Interviewer: The target is a bacterial DUF427 domain-containing protein, and the site in question is made mostly of loops and strands. The binder is a 118-residue nanobody, numbered sequentially rather than by an antibody scheme.

The target sequence is: MSMRPPAQPPGPGQESVWDYPRPPRLEPFDGTITVELGGTVIASTDRGWRVLETSHPPTYYLPREAFAPGALRDAPGSSWCEWKGQARYYDLVTEARTAPQAAWTYPAPTRGFESIAGAIAVMAGQVDRCTVNGETVEPQPGGFYGGWITSWIVGPFKGVPGSMGW

The starting binder is: QVQLVESGGGLVQAGGSLRLSCAASRSSVRLAAMGWYRQAPGKQRELVADITRDGTTNYADSVKGRFTIARDNAKNTAYLQMNSLKPEDTAVYYCNAVFYYPDGGDLWGQGTQVTVSS

Co-folded model of the target and the binder:
């Protein structure tokens, strides 16, 4: 099915994305998640979710209510995930700056993902800064996927040139 | 649902050419990248070429200079021009496409056979 590069072994307290399952697993995440745009924190929560899939850094989902009023604006377009169904996009909006199509949601996710219905994920490369437990994340390489890389997550990560078959 | 529809495969003599096409079933979707993989009997599937929406291309070393990938973003269609074909290019060729921002989940075509005779 998919090509598999040599994985880096994880150290103590680290996770390898190559140990994540396919089909993906949804799990609660009790850490602090923030999103910053236009010089301001537009979303903050201590209660979210992670989606874990082979080759991908975790994708974090925040409850819709974690976003500041007016920060989410419906955007055109759709995409599809073979595991979660149809996604819809949002612009992220502040007085100083708008980030077009920087966020998405699954309004009616498939079985196993019901907990994130309406929850919001953010493309870290399209906003000023995202944090997990105070650590600034790095966006997943390639600009296609929305995984968030932190110091405890080891790859290699899908998104680099030649990795589309992973 | 969006499907990839491949065409253009077939039988060709060594030294000949083929052009593969891969079209997404909906032109309204925004595909970040499209590409081609191939699989010969008893071998692992390997990258042939891919192309991003902005036109950046990537090729396997075995096909550089002989194959050219292009895309028409308005039609959500990718093309693979295969020149100077060799018997070792014989494989099933699979189109692949990815969306922006979904966590996982790529599109794959059903594959088209390319056979290069000596």
């Amino acid at each position: 099915m998919s090509m598999r590069p040599p994985a880096q072994p994880p150290g103590p307290g680290q996770e390898s994305v190559w140990d994540y399952p396919r089909p993906p697993r949804l799990e609660p995440f009790d850490g602090t998640i923030t999103v910053e745009l236009g010089g301001t924190v537009i979303a903050s929560t201590d209660r979210g979710w992670r989606v874990l899939e082979t080759s991908h850094p975790p994708t974090y989902y925040l409850p819709r209510e974690a976003f500041a009023p007016g920060a989410l604006r419906d955007a055109p377009g759709s995409s599809w995930c073979e595991w979660k169904g149809q996604a819809r996009y949002y612009d992220l909006v502040t007085e100083a700056r708008t980030a077009p199509q920087a966020a998405w949601t699954y309004p009616a996710p498939t079985r196993g993902f019901e907990s994130i219905a309406g929850a919001i994920a953010v493309m870290a490369g399209q906003v000023d800064r995202c944090t997990v437990n105070g650590e600034t994340v790095e966006p997943q390489p390639g600009g296609f996927y929305g995984g968030w890389i932190t110091s405890w997550i080891v790859g290699p990560f899908k998104g680099v040139p030649g990795s589309m078959g992973w | 649902q969006v499907q990839l529809v491949e065409s253009g495969g077939g039988l060709v003599q060594a030294g000949g050419s083929l052009r593969l096409s891969c079209a997404a079933s909906r032109s309204s979707v925004r595909l970040a990248a499209m590409g081609w993989y191939r699989q010969a009997p008893g071998k692992q599937r390997e990258l042939v070429a891919d192309i991003t929406r902005d036109g950046t291309t990537n090729y396997a070393d075995s096909v550089k200079g002989r194959f050219t990938i292009a895309r028409d973003n308005a039609k959500n269609t990718a093309y693979l021009q295969m020149n100077s074909l060799k018997p070792e290019d014989t494989a099933v060729y699979y189109c692949n496409a990815v969306f922006y921002y979904p966590d996982g989940g790529d599109l794959w075509g059903q594959g088209t056979q390319v056979t290069v005779s000596s």

Designer: Every structure and binding effect I describe is computed, not measured. At the outset, the binder has no reliably predicted position on the target.

Interviewer: True or false: p.Gly104Arg, in the binder's CDR3 loop, changes binding very little.

Designer: False; predicted binding deteriorates. Neither version docks convincingly, so contacts cannot explain why. The starting sequence remains the working design.

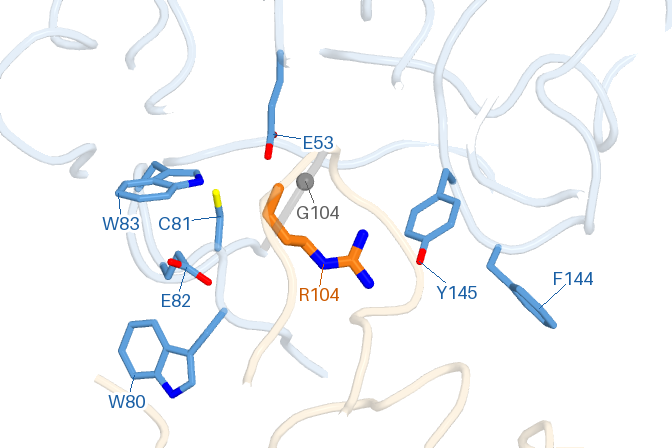
The p.Gly104Arg mutation, old residue in gray and new in orange, with target residues including Trp80, Glu82 and Phe144 in blue. Only one of the repeated predictions is pictured each time, with dashes for its possible hydrogen bonds; a bond that most other predictions lack is treated as absent in the text.

Interviewer: What is the expected outcome of p.Asn58Phe in CDR2 together with p.Asn96Leu in CDR3?

Designer: Likely improved, and both join the working design. A credible pose appears, with binder Phe58 against target Pro161 and Gly162, and binder Leu96 against target Met164. Hydrophobic side chains probably suit this nonpolar part of the target's tail better than polar amides, though neither mutation can take the credit alone.

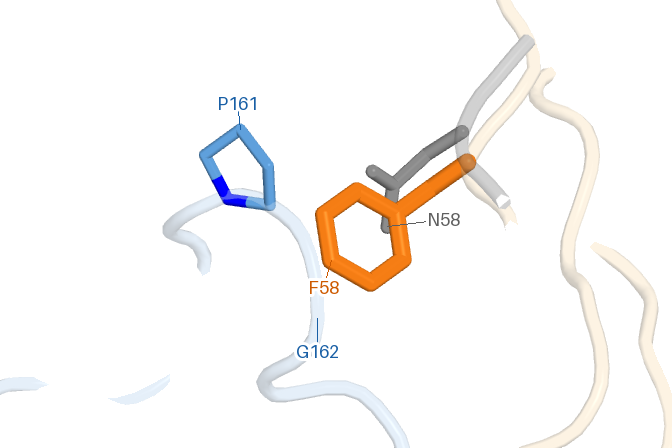
The p.Asn58Phe mutation with target Pro161 and Gly162.

Interviewer: Choose a label for p.Gly35Arg in CDR1: beneficial, detrimental or neutral.

Designer: Strongly detrimental in the prediction, so it is dropped. Binder Gly35 just grazes target Met164, and with arginine there is no dependable pose. There may be no room here for a long, charged side chain.

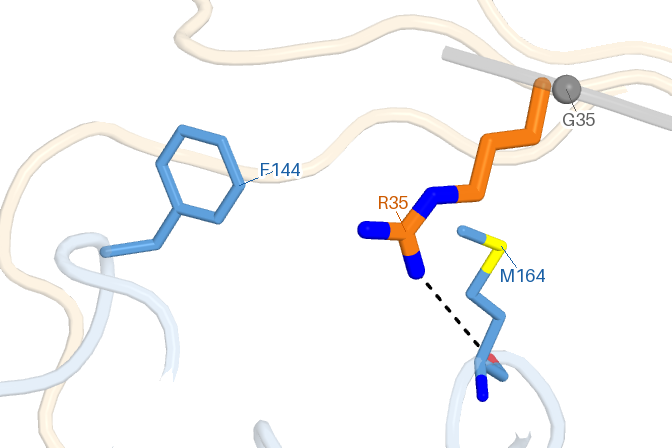
The p.Gly35Arg mutation with target Phe144 and Met164.

Interviewer: What would you expect from p.Val29Ile in CDR1 plus p.Tyr100Ala in CDR3?

Designer: Expect much weaker binding; neither is kept. Binder Val29 has no consistent contact, while binder Tyr100 rests on target Phe144 and hydrogen-bonds through its backbone to target Ser79. The variant cannot be placed reliably. Losing the aromatic ring is a plausible cause, but the pair does not isolate it.

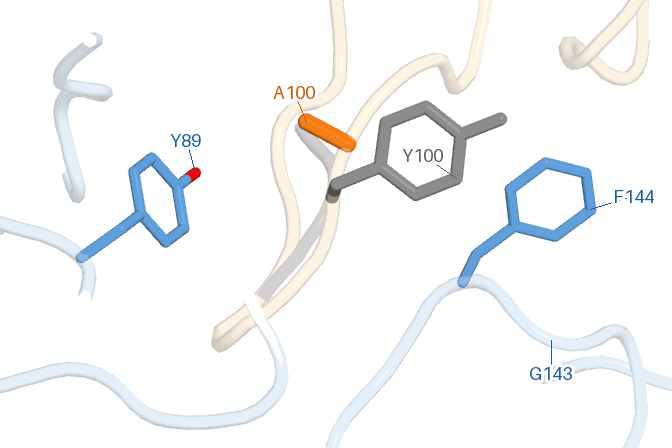
The p.Tyr100Ala mutation with target Tyr89, Gly143 and Phe144.

Interviewer: True or false: p.Thr52Phe in CDR2 makes little difference to binding.

Designer: True, as modelled. Either side chain lies against target Phe144. Elsewhere, a hydrogen bond forms between binder Asp103 and target Tyr106, while the one between binder Tyr100 and target Ser79 disappears. The ring brings no clear advantage, so threonine stays.

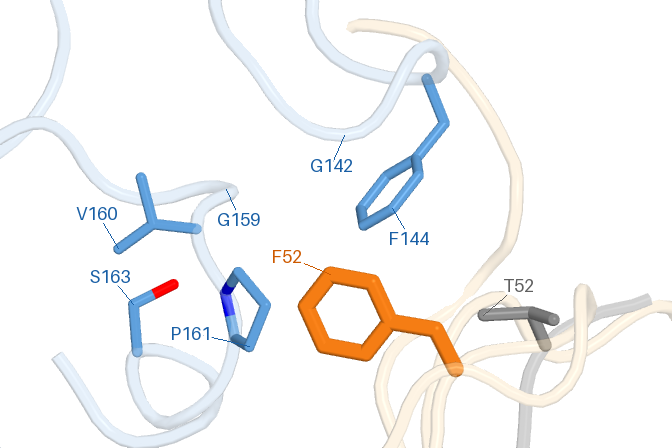
The p.Thr52Phe mutation with target Phe144, Val160 and Pro161.

Interviewer: How should p.Asp106Ser in CDR3 compare with the working design?

Designer: Predicted binding is comparable. Aspartate's salt bridge to target Lys158 gives way to a faint serine contact with target Glu82. Other contacts rearrange, including a new hydrogen bond from binder Asp50 to the backbone of target Gly162, which may compensate. Aspartate is retained.

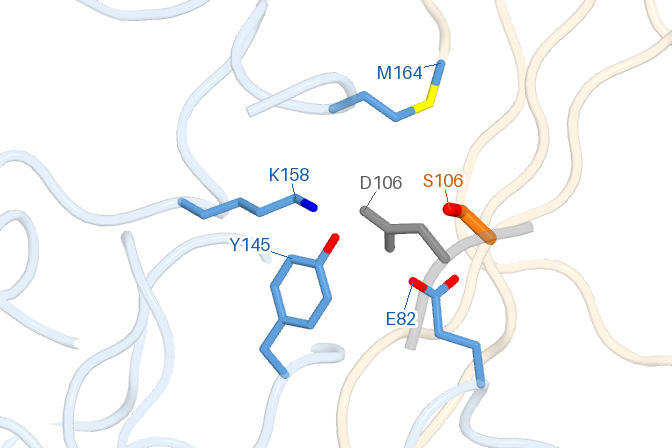
The p.Asp106Ser mutation with target Glu82 and Lys158.

Interviewer: Is p.Asp103Glu, also in CDR3, beneficial, detrimental or neutral?

Designer: Neutral by prediction, and not adopted. Both acids touch target Thr59 and form a salt bridge with target Lys84. The longer glutamate also reaches target Val51, His56 and Tyr61, but binder Tyr100 and Pro102 each give up a contact. Extra contacts at one position need not improve the whole interface.

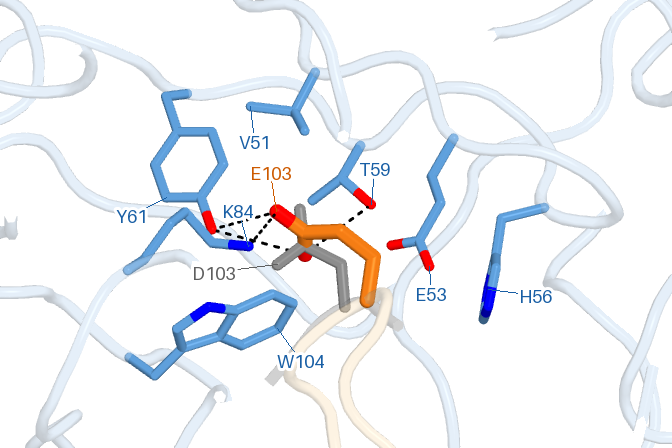
The p.Asp103Glu mutation with target His56, Thr59, Tyr61 and Lys84.

Interviewer: What would you expect if p.Leu107Met were applied to CDR3?

Designer: Expect roughly unchanged binding. Both hydrophobic side chains only brush target Glu82, which suggests a peripheral position. The working design keeps leucine.

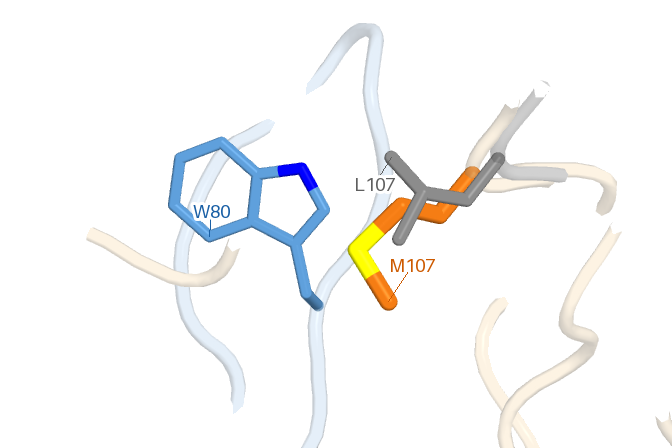
The p.Leu107Met mutation with target Trp80.

Interviewer: True or false: p.Ala33Ile in CDR1 changes binding very little.

Designer: False; predicted binding improves greatly, and this becomes the working design. Isoleucine meets target Met164, as alanine does, but its larger, branched side chain may fill the space better. Binder Tyr37 now packs against that methionine too, and moves its hydrogen bond from the backbone of target Gly165 to that of Met164. Binder Asp50 bonds to the backbone of target Gly162, while binder Val98 leaves target Tyr145 and Met164.

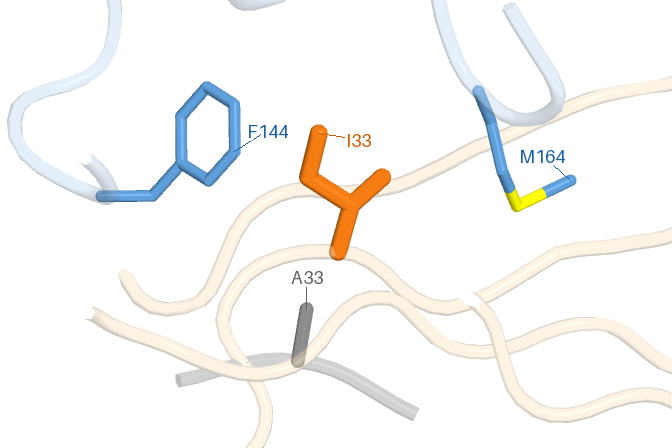
The p.Ala33Ile mutation with target Phe144 and Met164.

Interviewer: Give me the expected outcome of p.Phe99Met with p.Pro102Ala, both in CDR3.

Designer: Likely severely impaired, so both are discarded. Binder Phe99 hardly meets target Phe144, and its replacement lies against target Trp80. Binder Pro102 nestles among target Ser79, Ala87, Tyr89 and Trp104. Alanine keeps only the tryptophan, adding a backbone hydrogen bond to target Gly146. Proline's ring may supply both fit and loop rigidity, although the methionine could share the blame.

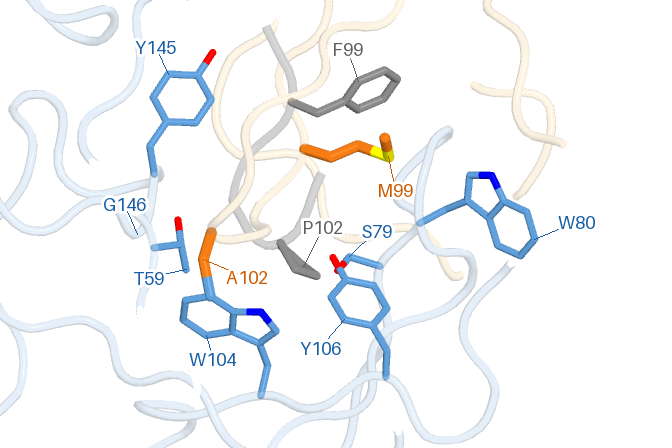
The p.Phe99Met and p.Pro102Ala mutations with target Ser79, Trp80, Trp104 and Gly146.

Interviewer: Which label fits p.Phe58Gln in CDR2: beneficial, detrimental or neutral?

Designer: Detrimental, by a large predicted margin, so phenylalanine stays. Its ring covers target Pro161 and Gly162, whereas glutamine finds no lasting partner. The binder shifts, and its Ile33 loses target Met164. Aromatic faces stack well on proline and exposed backbone, which a flexible amide probably cannot reproduce.

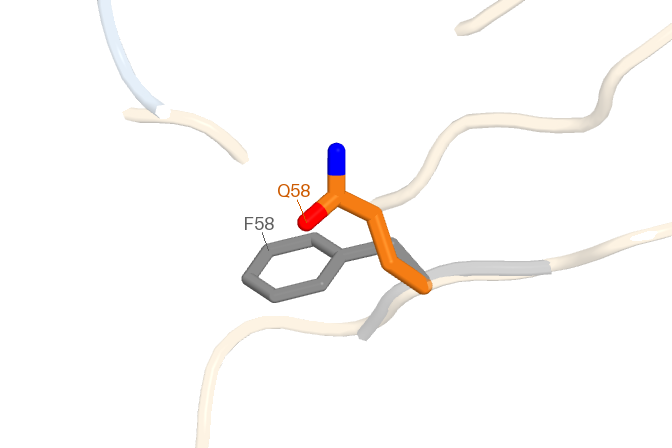
The p.Phe58Gln mutation, with the old binder laid onto the new pose and no target residue close enough to draw.

Interviewer: What would you expect from p.Thr52Met in CDR2?

Designer: Expect stronger binding, probably; it enters the working design. In the current pose, threonine has no stable contact, while methionine reaches target Val160 and Pro161. Binder Asp50 also gains a hydrogen bond to the backbone of target Ser163. A flexible hydrophobic chain may fit where the rigid phenylalanine offers no gain, though that earlier variant lacks binder Ile33, so the comparison is imperfect.

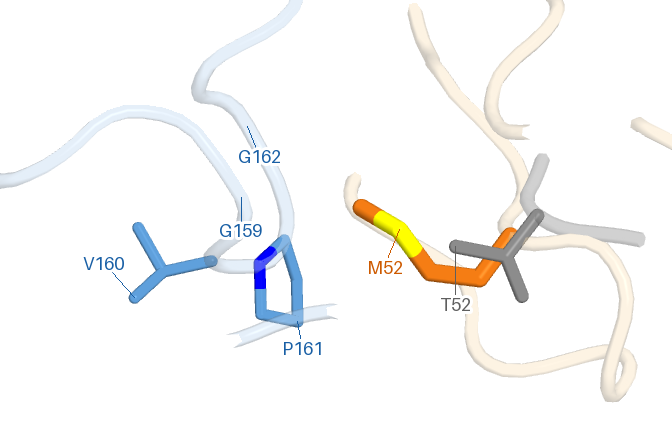
The p.Thr52Met mutation with target Val160 and Pro161.

Interviewer: True or false: p.Tyr101Ser with p.Pro102Gly, in CDR3, leaves binding much the same.

Designer: False; computed binding deteriorates sharply, and neither is kept. Binder Tyr101 sits among target Tyr89, Trp104, Met123, Phe144 and Tyr145, with hydrogen bonds that include target Gln126 and the backbone of target Gln101. Serine only skims the surface. Glycine trades proline's packing for a backbone bond to target Gly146, and the pose moves. Together they probably empty an aromatic pocket and loosen the loop.

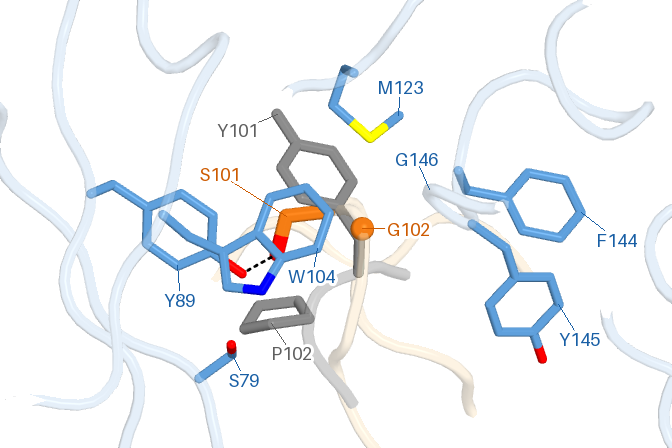
The p.Tyr101Ser and p.Pro102Gly mutations with target Tyr89, Trp104, Met123 and Phe144.

Interviewer: How should p.Phe58Tyr in CDR2 plus p.Val98Thr in CDR3 compare with the working design?

Designer: Likely comparable, according to the prediction, so nothing is carried forward. Tyrosine preserves the contacts with target Pro161 and Gly162, consistent with a preference for an aromatic ring. Threonine, shaped much like valine, keeps target Phe144 but loses target Lys158.

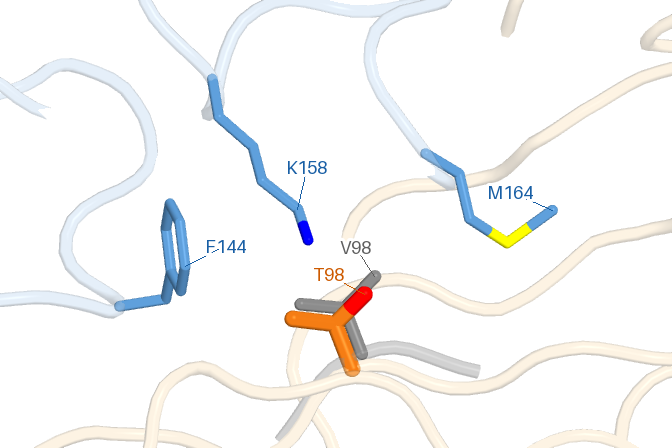
The p.Val98Thr mutation with target Phe144, Lys158 and Met164.

Interviewer: Beneficial, detrimental or neutral: p.Ala32Tyr in CDR1 with p.Pro102Val in CDR3?

Designer: Predicted to be highly detrimental, and both are dropped. Binder position 32 touches target Phe144 either way, but valine makes only glancing contacts where proline fits closely. The pose shifts, and binder Asp50 loses its bonds to target Gly162 and Ser163. Proline's loss is again a suspect, though the bulky tyrosine might also displace the binder.

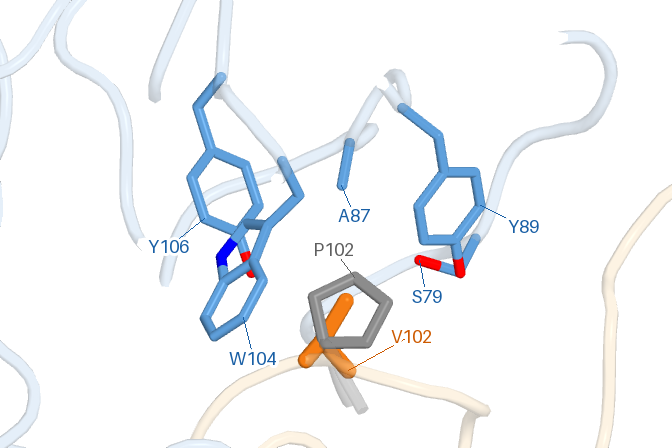
The p.Pro102Val mutation with target Ser79, Ala87, Tyr89 and Trp104.

Interviewer: Which design comes out best overall?

Designer: The one carrying p.Ala33Ile, p.Thr52Met, p.Asn58Phe and p.Asn96Leu. It is predicted to bind far better than the start, with a confidently modelled interface.

Its sequence is: QVQLVESGGGLVQAGGSLRLSCAASRSSVRLAIMGWYRQAPGKQRELVADIMRDGTTFYADSVKGRFTIARDNAKNTAYLQMNSLKPEDTAVYYCLAVFYYPDGGDLWGQGTQVTVSS

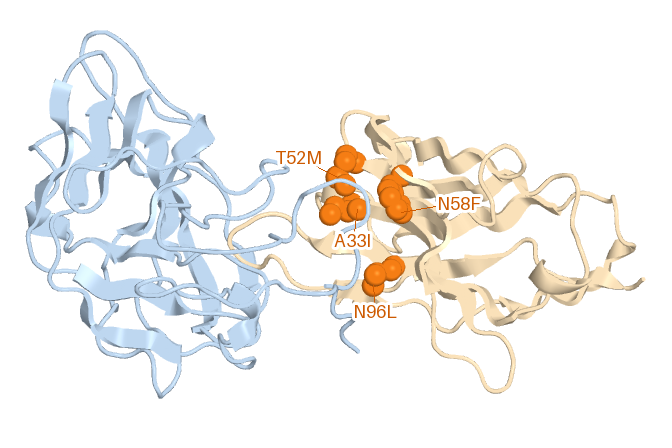
The whole final complex, target in pale blue and binder in pale orange, with side chains that differ from the start as orange spheres.

Interviewer: What does this target want from a binder?

Designer: The predictions favor covering two patches. The first is the target's tail, from Val160 to Met164. It suits an aromatic ring at binder position 58, a flexible hydrophobic chain at 52, and aliphatic side chains at 33 and 96, though Leu96 is never assessed alone. Binder Tyr37 and Asp50 add hydrogen bonds to the tail's backbone.

The second is the aromatic surface around target Tyr89, Trp104 and Phe144. Here the predictions favor keeping the rings of binder Tyr100, Tyr101 and Pro102, with the caution that this evidence comes from paired mutations.

Binder positions 103, 106 and 107 tolerate the substitutions tried, without clear gain. The predictions argue against arginine at binder positions 35 and 104, a polar amide at 58, and stripping the rings from the middle of CDR3.